The target is the beta subunit of 2-amino-4-ketopentanoate thiolase from Eubacteriales, possibly just one domain of it: MDRYVLVKQGEVFYITELLAQLEGIERGPAGNTSLTAAFSLAQELDEDKIIVVQETEYTGAGKHINPQLTFARENEIEIKFGNPKDEIAGENLILPQSPELLKCVDVDMNKIRKSYIKNCVLNNKIDDVNNLSNEDIEFLMKETKSSREFVIEVLDNLK

The starting design is a minibinder of 64 residues: GRARIIVIRDDGTVIIFVDGRIYVFRSDDPNRIVVDLRDPRFTRTVIVERRGRVLRVYIYVRPN

Modelled complex:
């Protein structure tokens, strides 16, 4: 696995609408998250590169964007045009108006690892952060694919 | 110029993005896709074979 990237909802909506308009397919397959990521990656690479994308229907819940936009409005999500990097989860959805606004955003894996460890503590999968067994530390190392030092540091910051 | 994109869907739909253009077709064989990407001096023939969860990609370059 070479890279994990984030895909913003507004970017997925842009690609879904682009495909529908340019192909005349109003009900084309959903699952445009992988395509959105590939489109963003392609802007970093020259034309001598080829990106091959395997997509499945199971990732494409958004075949029709209008019901999703209606749902967002009903839940007080602001819909606006702009740069999707500025989206704030739970507050807005930002639709780009051009393909150059689609950018790769690399995932901060350590933020995800910290969140997992915190949730294990909060959900009582780790009974006592002050009295950790070696087994508990090795469990967290395996689950997060991180070092013993990282796990211990995260747990120390929760105390 | 940006990278060419070839999308292969489970139902055999193929979507190709080249220089701001989109081409869509349905492959007769969803496990073997052949795409010619034509440049002024060379053609790249891209063959994508799907075997279970594995894609094998072959690129052949020939002069026009």
């Amino acid at each position: 696995m070479d890279r994990y990237v984030l895909v913003k909802q507004g970017e997925v909506f842009y690609i879904t609408e682009l495909l529908a308009q340019l192909e005349g397919i109003e009900r084309g397959p959903a699952g445009n998250t992988s395509l959105t990521a590939a489109f963003s990656l392609a802007q970093e690479l020259d034309e001598d590169k080829i990106i091959v994308v395997q997509e499945t229907e199971y990732t494409g819940a958004g075949k029709h964007i209008n019901p999703q936009l209606t749902f967002a409005r009903e839940n007080e999500i602001e819909i606006k045009f702009g740069n999707p990097k500025d989206e704030i989860a739970g507050e807005n959805l930002i639709l780009p108006q051009s393909p150059e606004l689609l950018k790769c955003v690399d995932v901060d894996m350590n933020k995800i690892r910290k969140s997992y460890i915190k949730n294990c503590v909060l959900n009582n999968k780790i009974d006592d952060v002050n009295n950790l067994s070696n087994e508990d530390i090795e469990f967290l190392m395996k689950e997060t694919k991180s070092s013993r030092e990282f796990v211990i540091e995260v747990l120390d910051n929760l105390k | 110029g940006r990278a060419r994109i070839i999308v292969i869907r489970d139902d055999g739909t193929v979507i190709i993005f080249v220089d701001g253009r989109i081409y869509v077709f349905r492959s007769d064989d969803p496990n073997r896709i052949v795409v010619d990407l034509r440049d002024p001096r060379f053609t790249r023939t891209v063959i994508v074979e799907r075997r279970g969860r594995v894609l094998r990609v072959y690129i052949y370059v020939r002069p026009n």

Every structure and binding outcome here comes from computation, and none has been measured.

The binder's first strand lies alongside a target strand, with binder Arg4, Ile6 and Ile8 making backbone hydrogen bonds along the target's Lys49 to Glu55. Binder Ala3, Ile5 and Phe17 rest against the target helix carrying Leu35, Ala38, Phe39 and Ala42. Binder Ile22 and Val24 meet another helix at the target's Leu22 and Glu23, while later binder strands cover the target's Ile50, Val52 and Gln54. All replacements are made in the binder.

What does V7Y, in the first strand, do to this design? Predicted binding stays about the same. Valine touches the target's Val53 and Glu55, and the larger tyrosine reaches Leu35 as well. There seems to be room for a ring, but the added contact brings no clear benefit, and the starting design stays.

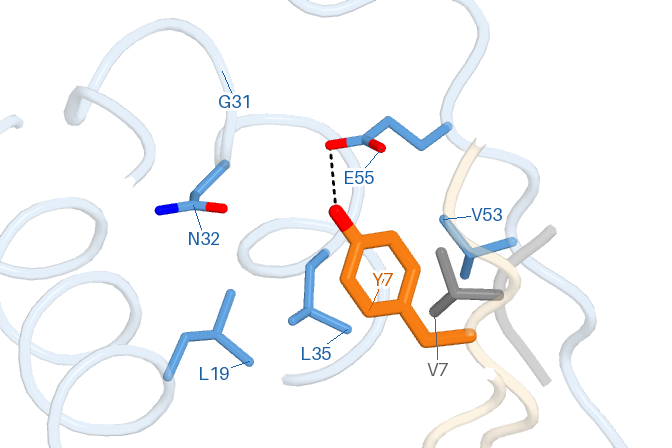
V7Y, with the old side chain in gray, the new one in orange and target residues, including Leu35, Val53 and Glu55, in blue. Dashes in these pictures mark polar contacts in a single prediction; the discussion ignores those that don't recur across predictions.

What about A3I, I5T, R9E and D10E, in and around the first strand? This candidate is predicted to bind much more weakly and cannot be placed reliably on the target. Isoleucine may crowd the niche of binder Ala3, threonine brings a hydroxyl toward the target's Phe39, and R9E turns a salt bridge with the target's Glu55 into likely repulsion. The blame cannot be divided among the replacements.

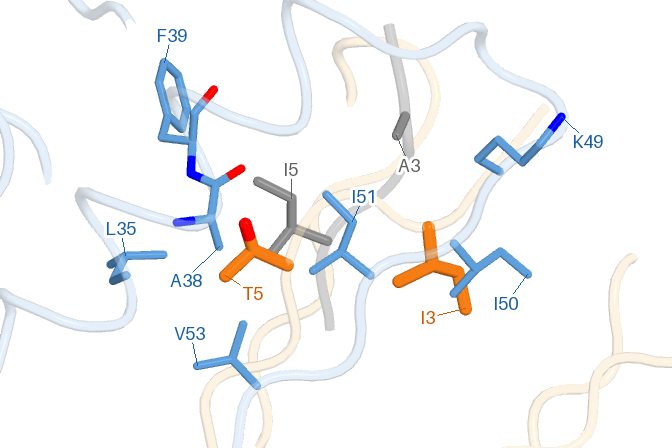
A3I and I5T laid onto the earlier pose, near target Ala38, Phe39 and Ile51.

Does D10N, in the loop after the first strand, matter? It is expected to leave affinity essentially unchanged. Aspartate leans on the target's Thr56, whereas asparagine hydrogen-bonds to its Gln54. The exchange appears even, and it is not adopted.

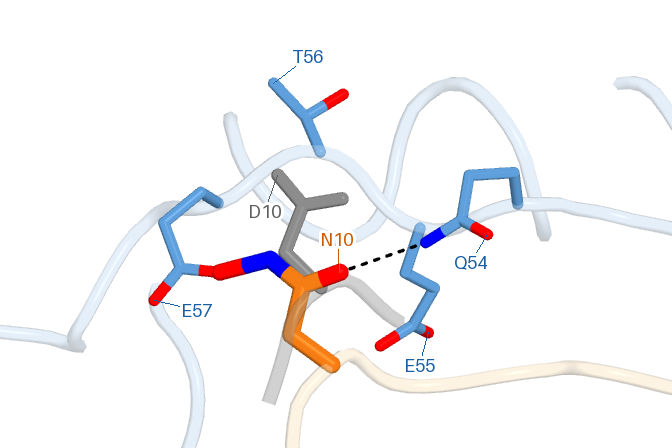
D10N beside target Gln54, Glu55 and Thr56.

How does a candidate with G1R, V7Y, I8M and I22N fare? It is predicted to bind more tightly and becomes the best design so far. In the first strand, Tyr7 adds the target's Leu19 and Leu35 to valine's contacts, while Met8 keeps the strand pairing and also engages the target's Gln54. The binder's first residue still only grazes the target, and Asn22, in the third strand, meets target Leu22 as isoleucine did. Fuller packing along the first strand is a plausible cause, though V7Y alone made no difference.

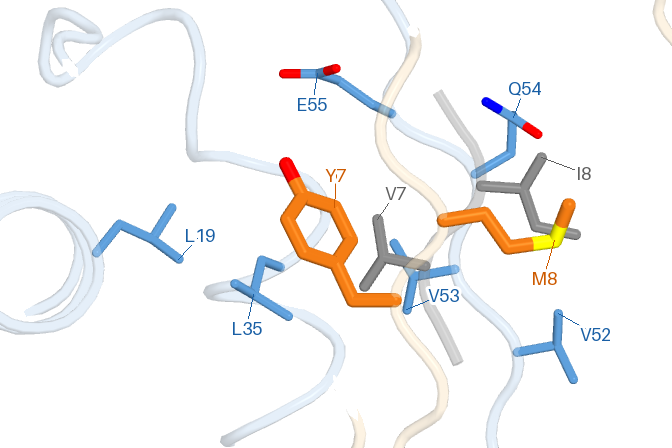
V7Y and I8M among target Leu19, Leu35, Val53 and Gln54.

What follows from adding R2I, R4I, Y7E and R50Y? These are expected to reduce affinity sharply, and no trustworthy bound arrangement emerges. Near the binder's start, Arg2 had touched target Ala42 and Pro99, and Arg4 had paired through its backbone; Arg50, in the fifth strand, had hardly any contact. Y7E is a natural suspect, since it would put a charge among the target's Leu19, Leu35 and Val53, but it is not tested alone.

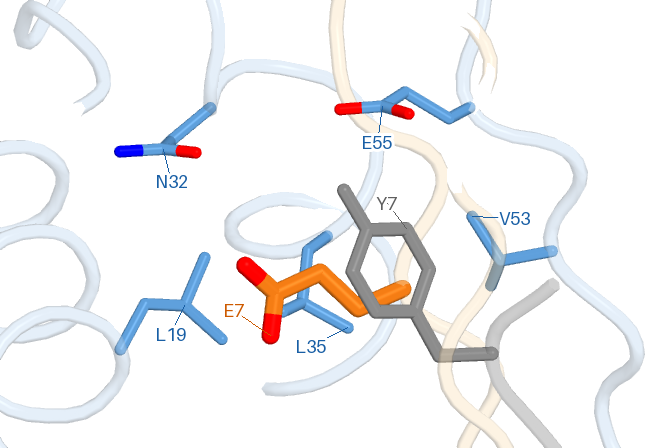
Y7E laid onto the earlier pose, near target Leu19, Leu35 and Val53.

And V57D by itself, in the sixth strand? It is expected to hurt binding badly. Valine lies against the target's Val52, but aspartate merely brushes Ile50, and binder Leu37 and Arg44 lose contacts too. A charged residue that favors strands poorly probably disturbs this nonpolar patch, or the binder's own sheet.

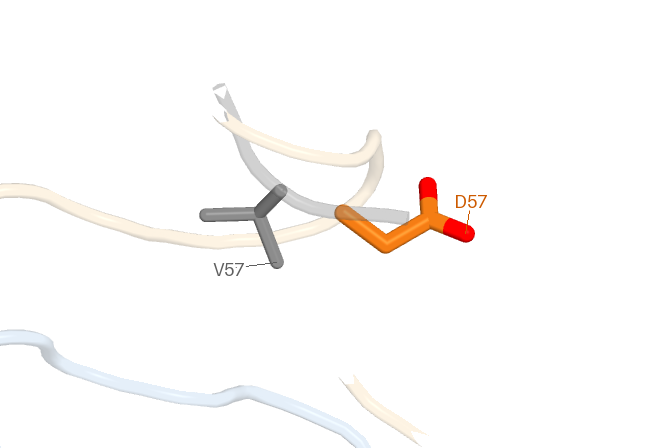
V57D, with the old binder laid onto the new pose and no target residue near enough to draw.

What happens when D10N comes with R44M? The pair is expected to enhance affinity, and both are carried forward. Binder Asn10 removes a negative charge beside the target's Glu55, rests against that residue and hydrogen-bonds to Gln54. In the fifth strand, Met44 gives up arginine's bonds to the backbone of target Glu47 and Asp48. Relief of repulsion may explain the gain, but D10N was neutral in the starting design, so the changed surroundings or R44M may matter.

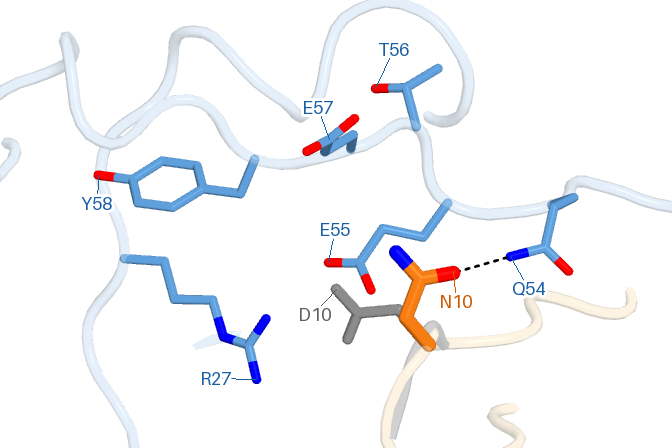
D10N with target Arg27, Gln54, Glu55 and Glu57.

Where do N10Y, F17I, L55Y and I59M take the design? The candidate is predicted to bind far more weakly. Binder Phe17, in the second strand, spans the target's Leu18, Leu22, Leu35 and Phe39, while isoleucine reaches only Phe39. Binder Tyr10 loses the bond to target Gln54 and meets Tyr58. In the sixth strand, Tyr55 engages target Val52 and Gln54, and Met59 stays on target Ile50. Losing the ring that bridges the helices seems the likeliest cause, though it is not isolated.

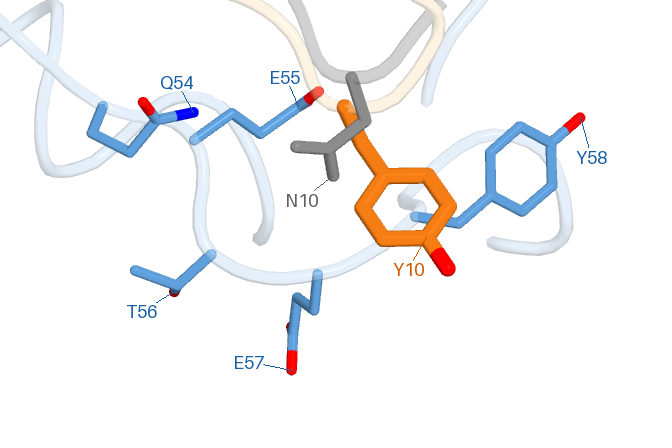
N10Y near target Gln54, Glu55 and Tyr58.

What of N10R with L55V? Predicted affinity hardly moves, and neither is kept. Binder Arg10 lies along the target's Glu55 and Glu57 without asparagine's bond to Gln54, and the shorter Val55 nearly loses touch with that same glutamine. These contacts may be dispensable, or a positive charge near the glutamates may compensate.

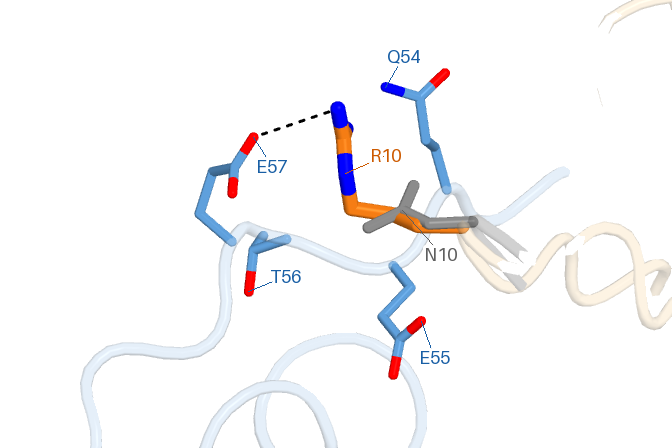
N10R near target Gln54, Glu55 and Glu57.

How does the first strand respond to I5F and I6Q? Much weaker binding is predicted, with no dependable placement of the binder. Its Ile5 had fitted among the target's Ala38, Phe39, Ala42 and Ile51, and its Ile6 had covered target Ile50. Phenylalanine may be too bulky for the first site and glutamine too polar for the second.

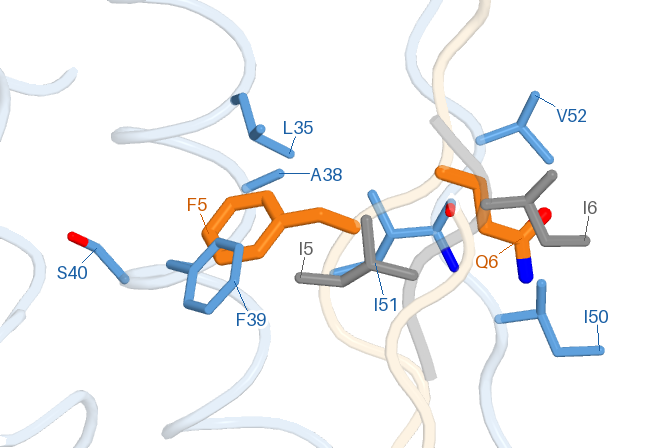
I5F and I6Q laid onto the earlier pose, near target Ala38, Phe39 and Ile50.

Does M8I, restoring the original residue, change anything? The candidate is predicted to bind about as tightly, so methionine stays. Isoleucine loses the contacts with target Val52 and Gln54 but preserves the backbone bonds to Val53 and Glu55, which suggests that the backbone matters most here.

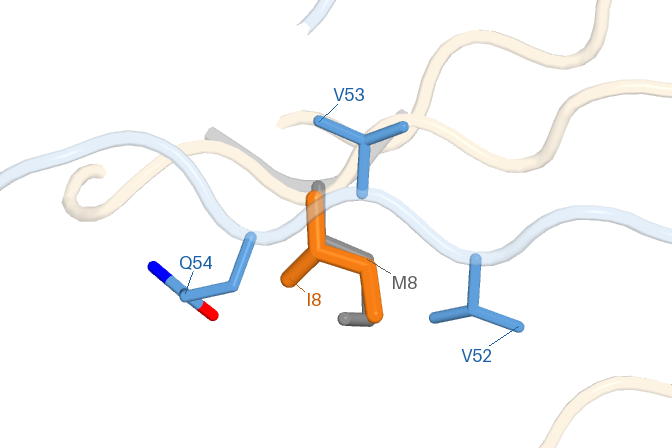
M8I beside target Val52, Val53 and Gln54.

What if R2S, I5G, M8L and R9W arrive together? They are expected to reduce affinity greatly, and the binder's position becomes uncertain. Glycine would empty the hollow filled by binder Ile5 and loosen the strand, while tryptophan cannot reproduce the salt bridges from binder Arg9 to target Glu23 and Glu55. Either could outweigh the changes at positions 2 and 8.

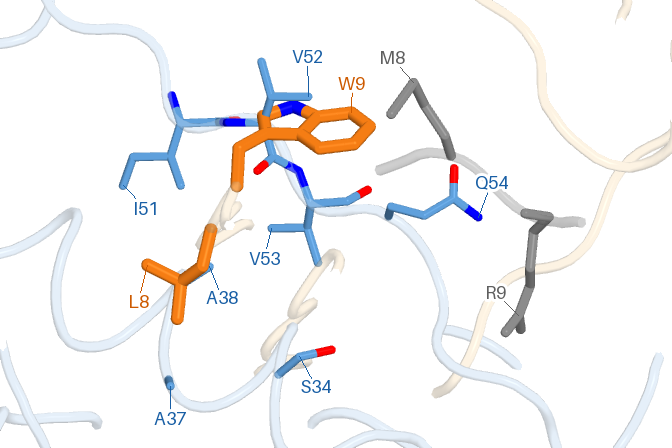
R9W and M8L laid onto the earlier pose, with target Val52, Val53 and Gln54.

What comes of I15L, which shifts a branch in a second-strand side chain? It is expected to help binding, and this candidate becomes the best design so far. Isoleucine touches the target's Glu23, and leucine reaches Leu22 as well. With no other replacement involved, the gain belongs to leucine, probably because its shape fits this helix better.

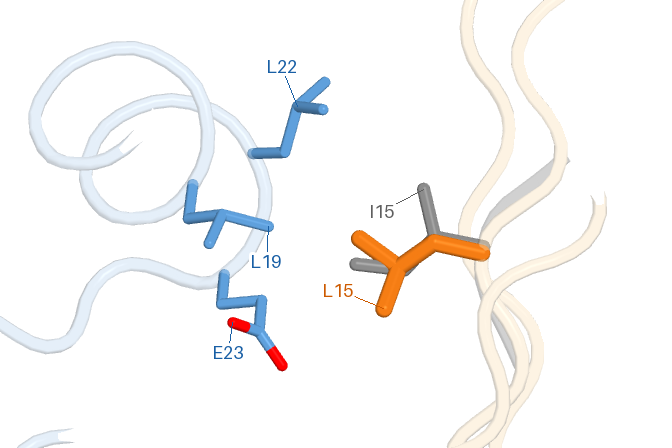
I15L beside target Leu19, Leu22 and Glu23.

How do R4M and M8R, both in the first strand, compare? No real change in affinity is expected, and they are set aside. Binder Met4 trades a bond to the backbone of target Glu47 for contact with Ile50, and binder Arg8 trades contact with target Val52 for a side-chain bond to Gln54. The strand pairing survives at both positions, which may explain their tolerance.

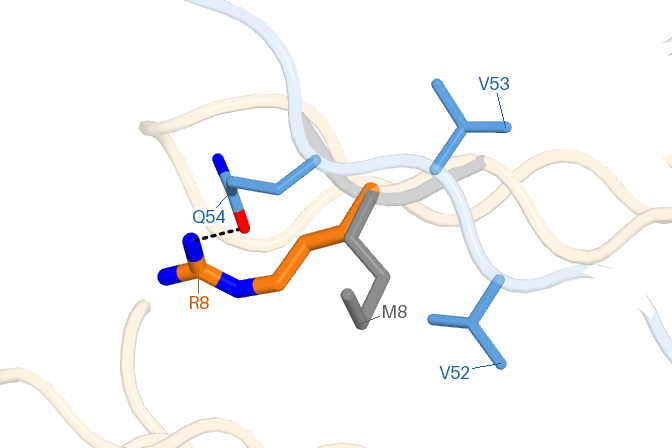
M8R beside target Val52, Val53 and Gln54.

What about R4P, T13V, R26K and L55V? This candidate is predicted to bind much more weakly. Proline has no backbone NH to donate, and binder position 4 loses its pairing with target Lys49. Binder Lys26, in a loop, drops arginine's bond to target Glu23, while position 13, in the second strand, had little contact to lose. Since methionine at 4 and valine at 55 were tolerated in other candidates, the interrupted pairing is the leading suspect.

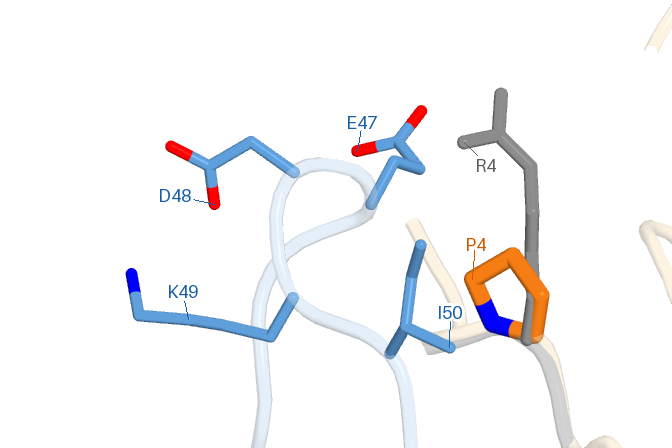
R4P near target Glu47, Lys49 and Ile50.

Which way do R2F and R50A move things? They are expected to reduce affinity. In the binder's opening loop, Phe2 keeps contact with target Ala42 and Gln43 but loses Pro99, and binder Ala50 cannot hydrogen-bond to target Gln54. That bond has disappeared in other candidates without penalty, so the contacts do not settle the cause.

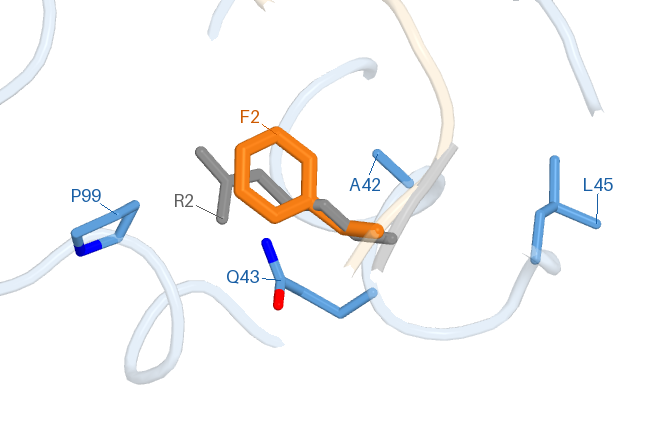
R2F with target Ala42, Gln43 and Pro99.

What is the effect of L15A with R50L? The pair is expected to hurt binding severely. Binder Ala15 falls short of the target's Leu22 and Glu23, binder Leu50 offers no bond to target Gln54, and binder Arg9 loses its salt bridge to target Glu23. Lost packing at position 15 would fit the earlier I15L result, although R50L may contribute.

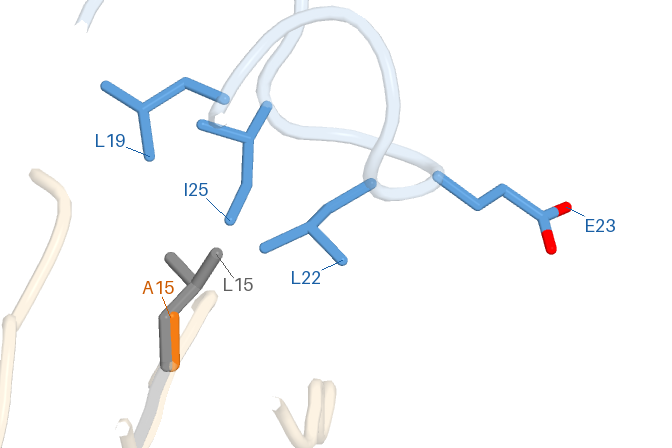
L15A near target Leu22, Glu23 and Ile25.

And what do Y7V and L15I, both original residues, do together? The candidate is predicted to bind more weakly. Binder Val7 loses the target's Leu19 and Val53, and binder Ile15 loses its hold on target Leu22. Undoing I15L could account for this alone, so the tyrosine's own worth remains uncertain.

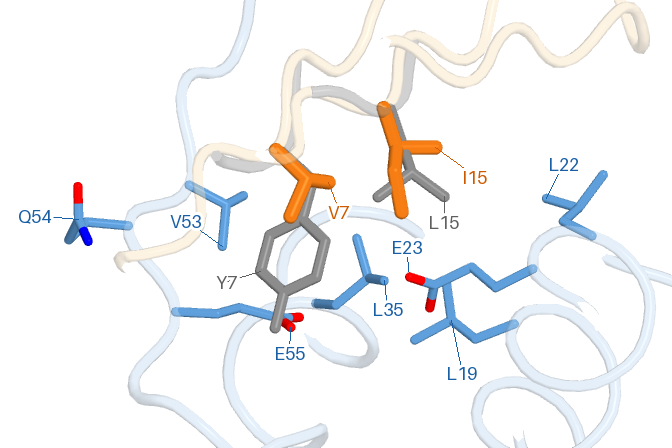
Y7V and L15I among target Leu19, Leu22, Leu35 and Val53.

The best design overall carries G1R, V7Y, I8M, D10N, I15L, I22N and R44M, and is predicted to bind far more tightly than the starting design: RRARIIYMRNDGTVLIFVDGRNYVFRSDDPNRIVVDLRDPRFTMTVIVERRGRVLRVYIYVRPN

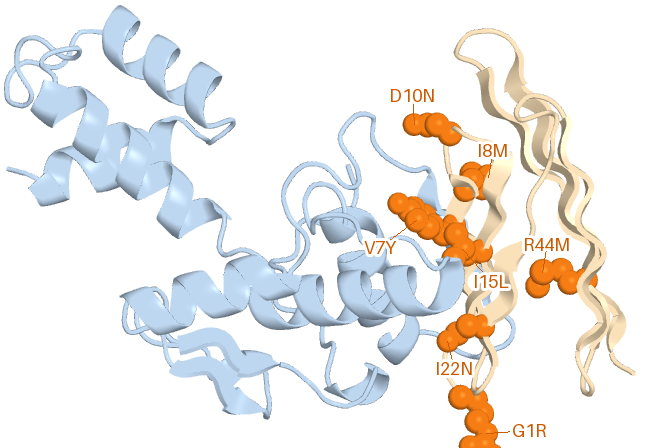
The whole final complex, with the target in pale blue, the binder in pale orange and side chains that differ from the start as orange spheres.

So what does this target want from a binder? The predictions favor an unbroken strand paired with the target's Lys49 to Glu55. Binder positions 4 and 8 accept different side chains provided that pairing holds. Against the target's helices, they favor well-fitted nonpolar and aromatic groups: the binder's Ala3, Ile5, Phe17 and Leu15, with room for Tyr7. Of these, only Leu15 is shown to help by itself. Binder Ile6 and Val57 are best left nonpolar near the target's Ile50 and Val52.

At the polar edge, the favored design has Arg9 between the target's Glu23 and Glu55, has a neutral or positive residue at position 10, and retains Arg2 and Arg50. The predictions argue directly against aspartate at binder position 57. From combined replacements, they also caution against proline or glycine in the pairing strand, negative charge at 7 or 9, a bulky or polar residue at 5, and smaller side chains at 15 and 17.